This site on the DUF4240 domain-containing protein from Puia dinghuensis poses a mixed chemical problem. Its helices present aliphatic and aromatic side chains, while the helix ends and adjoining loops expose polar backbone. A binder, here a nanobody, has to cover the greasy surface and also replace the hydrogen bonds of any water it displaces.

Target sequence: MTHSMTNEKNSFEPMDEEKYWQIIDQSLKEGPYQSYQEQYLIHKLRKLSIVEIVKFELRTDELMHNSRTNQLWCAASLLNDGCSDDAFDYFRYWLISRGNKVYHDALKNPDSLIEEIIPNKQYYRFETFGYMAYKVFTEKTGGNLCDYIQDDRKHNKRTNIVFTWSYEEPETMRAICPNLFYELWRR

Starting nanobody: QVQLVESGGGSVQAGGSLRLSCAASGQISSLFAVGWFRQAPGKEREGVAALFRVLGFLYYADSVKGRFTVSLDNAKNTVYLQMNSLKPEDTALYYCAALEDDSLSWQNPDDLDYWGQGTQVTVSA

The two are predicted to dock like this:
Amino acid sequence: MTHSMTNEKNSFEPMDEEKYWQIIDQSLKEGPYQSYQEQYLIHKLRKLSIVEIVKFELRTDELMHNSRTNQLWCAASLLNDGCSDDAFDYFRYWLISRGNKVYHDALKNPDSLIEEIIPNKQYYRFETFGYMAYKVFTEKTGGNLCDYIQDDRKHNKRTNIVFTWSYEEPETMRAICPNLFYELWRR
Amino acid sequence: QVQLVESGGGSVQAGGSLRLSCAASGQISSLFAVGWFRQAPGKEREGVAALFRVLGFLYYADSVKGRFTVSLDNAKNTVYLQMNSLKPEDTALYYCAALEDDSLSWQNPDDLDYWGQGTQVTVSA
């Protein structure tokens, strides 16, 4: 009886971070709407090999993991007037989509996102960013990237976040993000 | 070049099983993906199952999930398709196919580098 080669998944490294950010930073030039940026990124992903698409998603997952922090959740809650677990995922996809500098500045100090406030913008989130690699992977293979990636994600367990802020104690949020708080807080 | 030769087709009644074999003239281990397509009379050729060797990933069409299993024997340079709980809708000419270049699409038959001649599977009610 033969052994299935497919029971031993290959472990790929995430895409080179400089290459990843070059793709994201270029996509920001596609005009004012997330739909234009999304169309550019899907088009770019279609030109990558199947292995490169997997590596792109692995890099996205790592950036999502690394941005899941107490302080960024505070900023997300100020920007979006509250922020559930799912909304925080979508916010972090938005954060990644802002490019290398914005992402890393916000990791160091989430109050830096004061510079990213857009007049009349209601929500800071980009849910469909998280679907792009899955869409293109299915186009090329017929399969679901989630089935491939799930076992890898078991090794990247989420840690519990210890919150030092709450919406019921506004001064705790102001301590983390004073400029966002001044601009956005609703009483 | 790689040649693919299918065998194991035949007639069975609904609920029965068949095992298809695809013997390769070259090393299957050098291919990115290898697997099976089928074509029923008057229909387009559709992907059934694939083994994406470099990814370590299996693909199955929704219509065959849980019933069909693709596997590889490297020593024999042979790909298998175990087909269980067969239905009349599974009646088709079954092809082995392979893809060398992972910049191309498995789901586009025109992108595939190698094809076998096909083996007939007939499932009677």

All structures here are computed rather than measured, so every effect on binding is a prediction. Residues are numbered sequentially along each chain, not by an antibody scheme.

In the starting model, the binder's CDR2 lies against target Phe12, Phe137 and Tyr148, and CDR1 touches target Ile50. CDR3 hydrogen-bonds to two target segments, Ser49 to Val51 and Glu139 to Thr141. Each substitution is made in the binder and judged against the baseline, meaning the best design so far.

## Design 1: Tyr59Val

Tyr59 in CDR2 rests on target Gly142. Tyr59Val is predicted to be strongly beneficial for binding relative to the starting nanobody, and it becomes the baseline.

Val59 covers target Gly142 and Gly143, and binder Phe57 now reaches target Asp147, although binder Ser103 and Gln107 each give up a hydrogen bond. Glycines allow a close approach, and a compact side chain probably settles against this loop more easily than a long aromatic one.

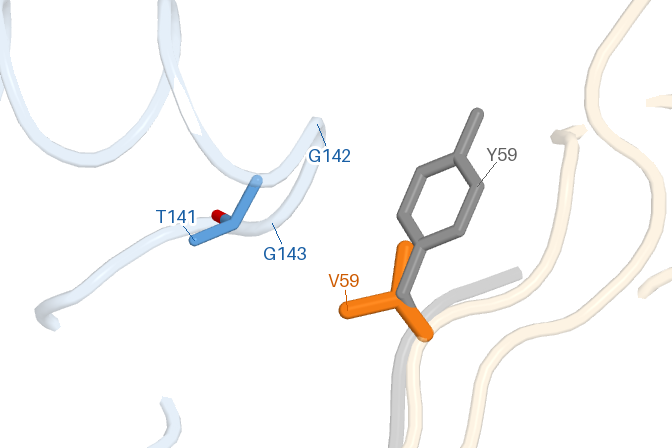
Tyr59Val beside target Thr141, Gly142 and Gly143, with the old side chain gray, the new one orange and the target blue. In every panel, a dashed line is a polar contact in that particular model; a bond that most other predictions lack is treated as absent in the text.

## Design 2: Gln107Val

Gln107 in CDR3 lies along target Glu139 to Gly142, its backbone hydrogen-bonded to that of Lys140. Predicted affinity after Gln107Val stands about level with the baseline, which is retained.

Valine touches only target Lys140 and Thr141 but keeps the backbone bond, suggesting that the glutamine's extra reach adds little.

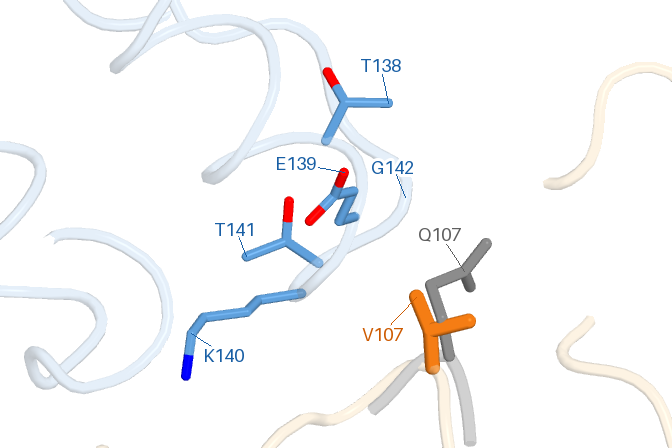
Gln107Val alongside target Thr138 to Gly142.

## Design 3: Leu55Pro

Leu55 in CDR2 sits among target Phe12, Phe137 and Tyr148. Should Leu55Pro be made, recognition of the target is expected to deteriorate sharply, so leucine stays.

The model finds no reliable binding arrangement. Proline has less reach toward the aromatic rings and also restricts the loop's backbone, and either could be responsible.

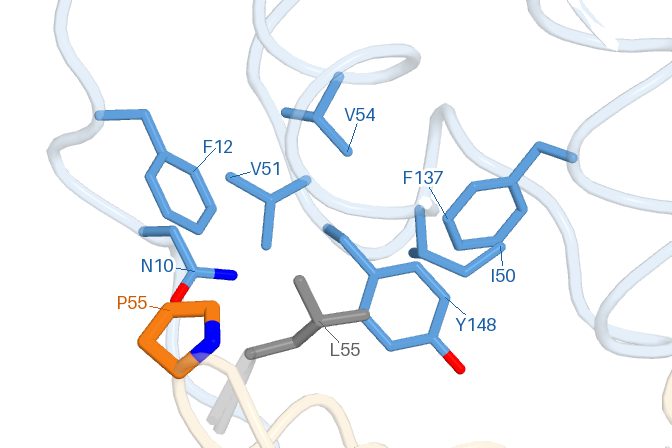
Leu55Pro with target Phe12, Ile50, Phe137 and Tyr148.

## Design 4: Leu55Ala

Leu55Ala trims the side chain facing those three target rings to a methyl group. This is likely to be highly detrimental to modelled binding, and the baseline is unchanged.

Again the complex is too uncertain to read. Since alanine lacks proline's backbone constraint, the simplest common explanation is a loss of hydrophobic filling.

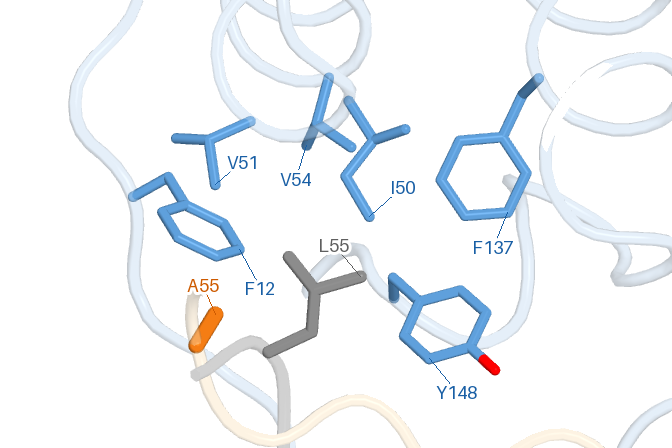
Leu55Ala with target Phe12, Val51, Phe137 and Tyr148.

## Design 5: Phe32Ile/Leu58Tyr

In the baseline, Phe32 of CDR1 covers target Ile50 and Val51, and Leu58 of CDR2 touches target Met5. Computed affinity after Phe32Ile/Leu58Tyr stands far below the baseline, and neither substitution is kept.

Ile32 makes no lasting contact, and Tyr58 only grazes the target's N-terminal segment. Binder Asp102 also loses its hydrogen bonds to target Ser49, Ile50 and Val51. Removing the ring may unsettle that patch, but the two substitutions cannot be separated here.

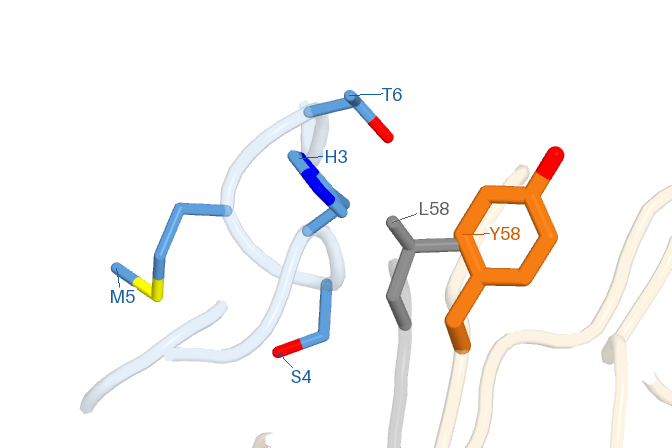
Leu58Tyr near target His3, Ser4, Met5 and Thr6.

## Design 6: Leu55Phe/Phe57Glu

Binder Leu55 and Phe57 share target Phe137 and Tyr148, and Phe57 also meets target Gly143 and Asp147. With Leu55Phe/Phe57Glu, recognition is predicted to deteriorate severely, so the baseline stands.

No dependable pose emerges. Glutamate could be repelled by target Asp147, while the larger residue at binder position 55 could crowd the aromatic cluster.

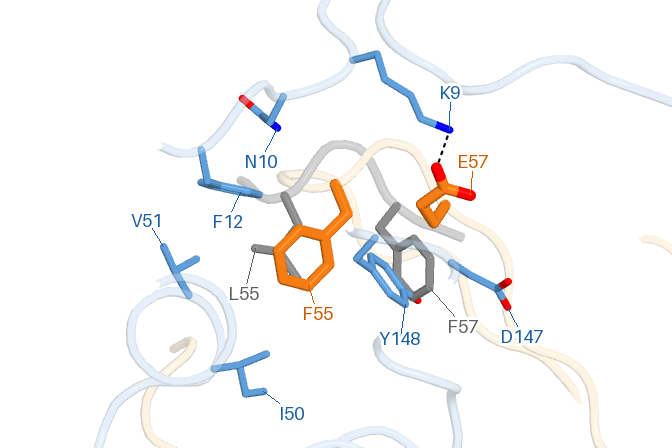
Leu55Phe/Phe57Glu with target Phe12, Ile50, Asp147 and Tyr148.

## Design 7: Asp102Trp

Asp102 in CDR3 hydrogen-bonds to target Ser49 and the backbone of Val51, while its own backbone pairs with that of target Ile50. Asp102Trp is predicted to be very detrimental relative to the baseline and is dropped.

The binder cannot be placed with confidence. Target Ile50 and Val51 begin a helix, where free backbone NH groups suit a small carboxylate. Tryptophan presumably cannot supply this cap.

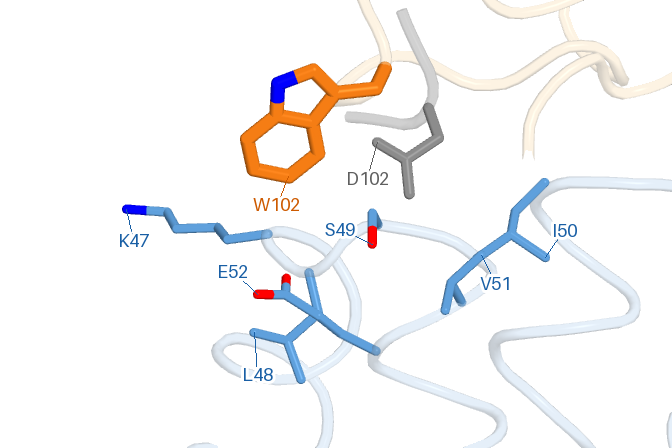
Asp102Trp beside target Lys47 to Glu52.

## Design 8: Asp102Val

Asp102Val puts a nonpolar group of roughly aspartate's size against target Ser49 to Val51. Modelled affinity falls far below the baseline, which keeps its aspartate.

This pose is also unresolved. Bulk alone now seems an unlikely explanation, which points to the missing carboxylate.

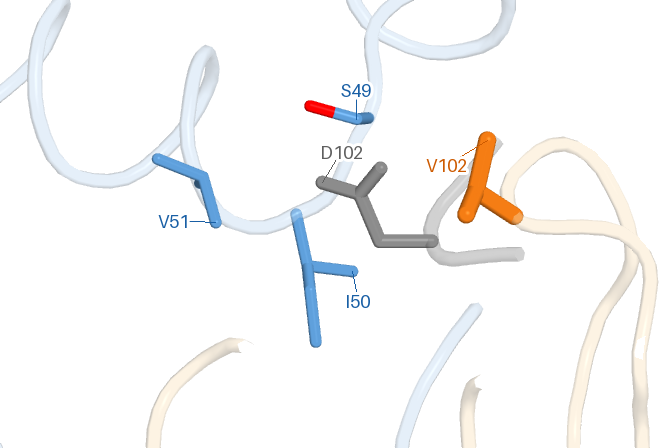
Asp102Val beside target Ser49, Ile50 and Val51.

## Design 9: Leu55Phe

Leu55Phe alone replaces the leucine lying against target Phe12, Phe137 and Tyr148. Should it be made, recognition is expected to deteriorate, and it is not carried forward.

The ring keeps target Phe12 and Tyr148 and adds target Ile50, Val51 and Val54, but leaves Phe137. Meanwhile, binder Asp102 loses its bonds to target Ser49 and Val51. The broader hydrophobic contact seems to come at the expense of the neighbouring helix cap.

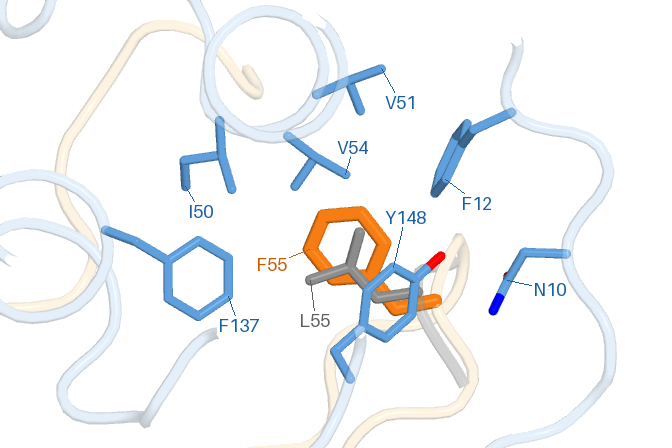
Leu55Phe among target Phe12, Ile50, Val51, Val54, Phe137 and Tyr148.

## Design 10: Gln107Glu

Gln107Glu adds a charge, with little change of shape, to the side chain running along target Glu139 to Gly142. It is likely to be neutral for predicted binding, and the baseline keeps glutamine.

Glutamate preserves the same contacts, including the backbone bond to target Lys140. As with valine, the main chain appears to matter more than the side chain.

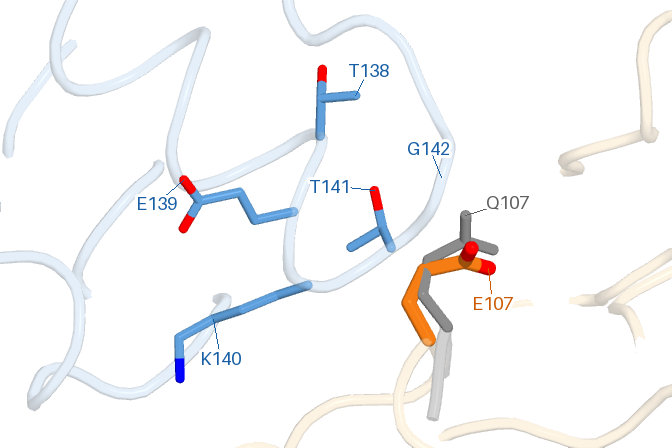
Gln107Glu alongside target Thr138 to Gly142.

## Design 11: Gly56Thr

Gly56 in CDR2 only brushes target Met5 and Glu8. Predicted affinity after Gly56Thr stands far below the baseline, so glycine remains.

There is no trustworthy pose, and the old contacts do not explain the loss. Glycine may permit a turn that positions binder Leu55 and Phe57 and that a branched residue would strain.

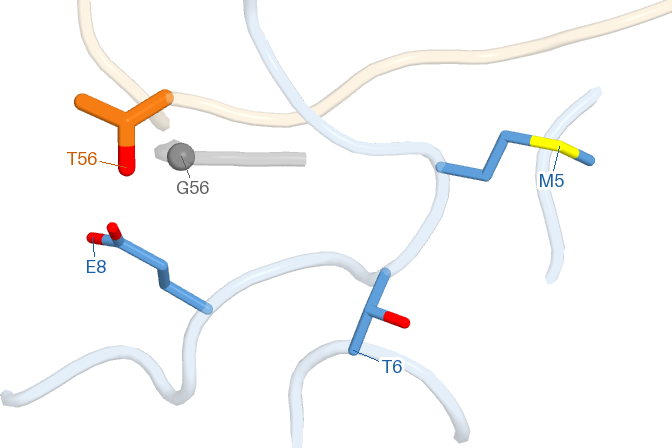
Gly56Thr near target Met5, Thr6 and Glu8.

## Design 12: Phe57Leu/Leu104Arg

Binder Phe57 contacts target Phe137, Gly143, Asp147 and Tyr148, whereas Leu104 in CDR3 hardly reaches target Ile50. With Phe57Leu/Leu104Arg, recognition is predicted to improve, and both join Tyr59Val in the baseline.

Leu57 keeps just target Phe137 and Asp147, and Arg104 remains marginal to the interface. The contacts do not explain the gain. Leucine may fit more comfortably, or arginine may suit a largely exposed position, but neither can be credited alone.

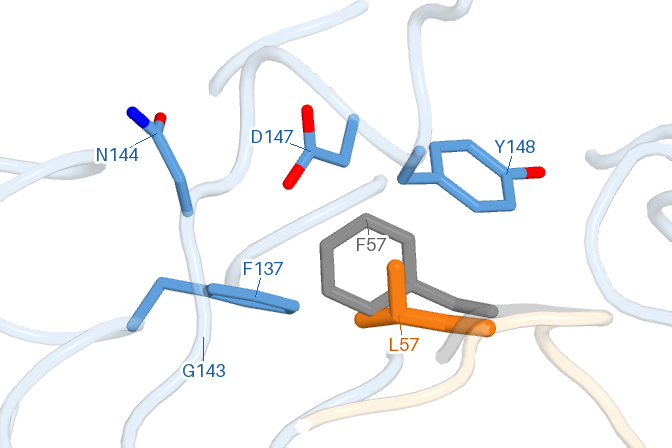
Phe57Leu with target Phe137, Gly143, Asp147 and Tyr148.

## Design 13: Glu100Lys

Glu100 in CDR3 has no persistent contact with the target. Reversing its charge with Glu100Lys is expected to be neutral for binding relative to the new baseline, which stays as it is.

Lysine finds no steady partner either, so the position probably lies too far from the target for its charge to count.

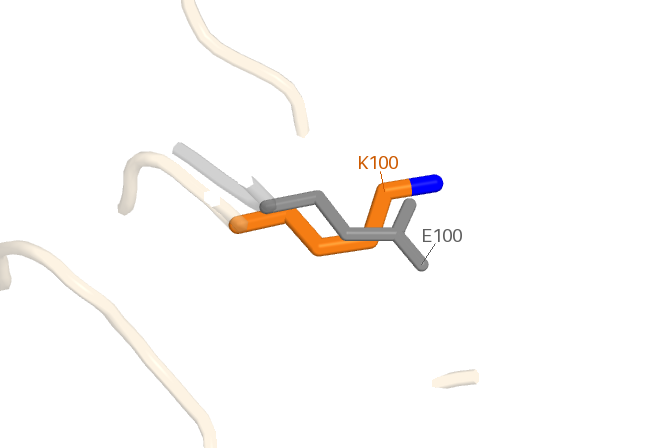
Glu100Lys, with no target residue close enough to be drawn.

## Design 14: Leu55Phe/Leu58Lys

Binder Leu55 still occupies the target's aromatic cluster, while Leu58 now only skims target Ser4. Computed affinity after Leu55Phe/Leu58Lys lies far below the baseline, and the pair is discarded.

The model settles on no convincing complex. Leu55Phe was unfavourable alone and plausibly contributes, but the baseline has since changed, so the larger loss cannot simply be assigned to lysine.

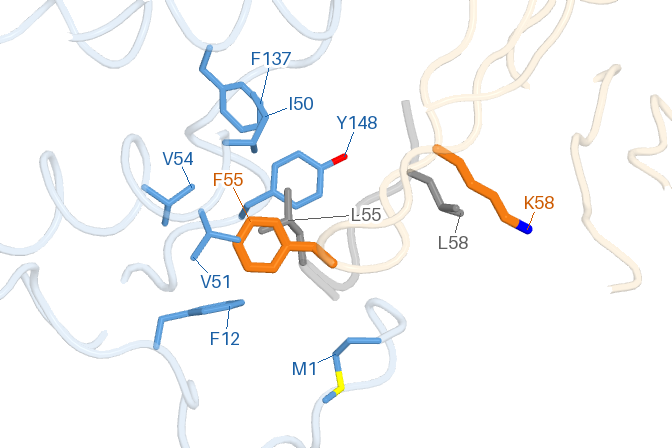
Leu55Phe/Leu58Lys with target Met1, Phe12, Phe137 and Tyr148.

## Design 15: Leu55Asp/Ser105Glu

Binder Leu55 faces target Phe12, Phe137 and Tyr148, and Ser105 in CDR3 rests on target Lys140 and hydrogen-bonds to its backbone. Should Leu55Asp/Ser105Glu be made, predicted recognition deteriorates greatly, so neither is adopted.

Without a reliable pose, we have only chemistry to go on. Aspartate would bury a charge among aromatic rings, and glutamate cannot donate a hydrogen bond as the serine hydroxyl can. Either could be costly.

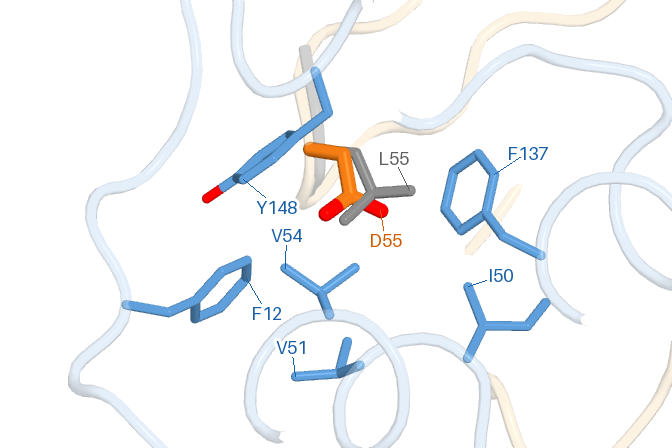
Leu55Asp laid onto the earlier design's pose, with target Phe12, Phe137 and Tyr148.

## Design 16: Val54Leu/Asp102Ile

The binder's Val54 touches target Phe12 and bonds through its backbone to target Asn10, while Asp102 engages target Ser49 to Val51. Val54Leu/Asp102Ile is predicted to be strongly detrimental to binding, leaving the baseline in place.

Both new residues make backbone bonds, Leu54 to target Asn10 and Ile102 to target Ile50. However, Leu54 loses target Phe12, and the side-chain bonds to target Ser49 and Val51 disappear. This fits the other Asp102 replacements, though Val54Leu may share the blame.

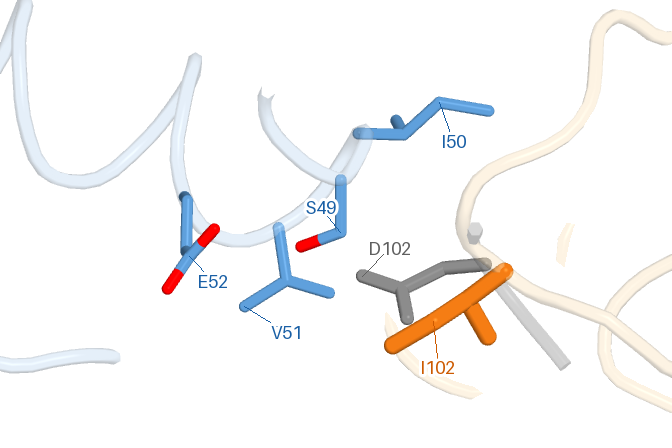
Asp102Ile beside target Ser49, Ile50, Val51 and Glu52.

## Design 17: Asp102Tyr

Asp102Tyr places a phenol where the carboxylate bonds to target Ser49 and Val51. Expected affinity stands far below the baseline, and aspartate is retained.

The binding geometry is uncertain. Tyrosine can form hydrogen bonds, but its hydroxyl is uncharged and probably projects too far to cap the helix.

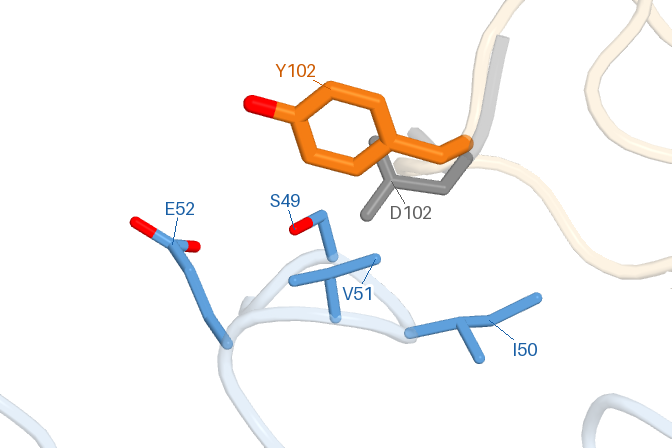
Asp102Tyr laid onto the earlier design's pose, beside target Ser49 to Glu52.

## Design 18: Phe32Gly

Phe32Gly removes the CDR1 ring that covers target Ile50 and Val51. Recognition is predicted to deteriorate sharply, and the baseline holds.

Gly32 has no stable contact and the pose shifts. Binder Phe52 and Leu55 move onto target Ile50, and binder Val54 onto target Val51, while Asp102 loses its hydrogen bonds to the target. Those bonds also vanish with Phe32Ile/Leu58Tyr, suggesting that the ring holds the target helix in register with CDR3.

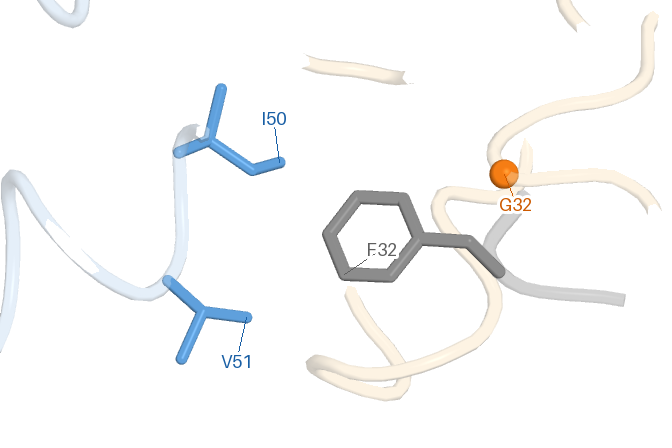
Phe32Gly beside target Ile50 and Val51.

## What the target asks of a binder

The best design is Phe57Leu/Tyr59Val/Leu104Arg, from design 12. It is predicted to bind far better than the starting nanobody, with moderate confidence in the modelled interface.

Final sequence: QVQLVESGGGSVQAGGSLRLSCAASGQISSLFAVGWFRQAPGKEREGVAALFRVLGLLVYADSVKGRFTVSLDNAKNTVYLQMNSLKPEDTALYYCAALEDDSRSWQNPDDLDYWGQGTQVTVSA

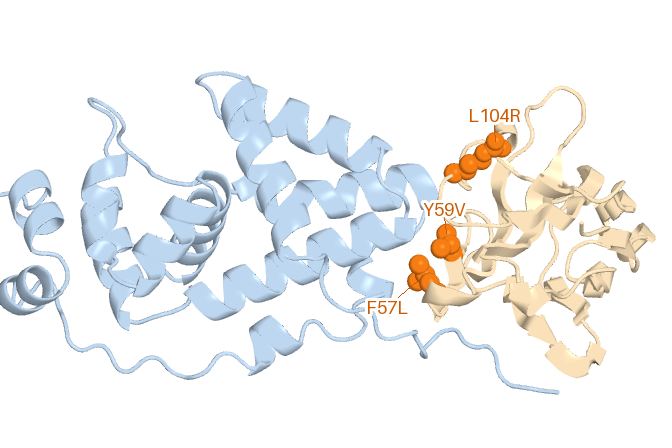
The whole final complex, with the target pale blue, the binder pale orange and the side chains that differ from the start as orange spheres.

The predictions favor an interface built on two adjoining features. One is the start of the target helix at Ile50 and Val51, capped by binder Asp102 and covered by binder Phe32. Every design lacking that short carboxylate or that ring fares far worse. The other is the target's Phe12, Phe137 and Tyr148 cluster, which prefers leucine at binder position 55 over the smaller and aromatic alternatives tried. The neighbouring binder Gly56 is best left alone.

Toward the target's Gly142 and Gly143 loop, the models favor a compact valine at binder position 59. Leucine at 57 is favored together with arginine at 104, though their separate shares are unknown. Binder Ser105, Trp106 and Gln107 hold the backbone of target Lys140, with position 107 accepting valine or glutamate, and position 100 tolerates either charge.

The predictions argue against swapping the core residues for extra hydrophobic contact when hydrogen bonds at the helix cap are lost in exchange. On the weaker evidence of paired substitutions, they also argue against acidic side chains at binder positions 55 and 57.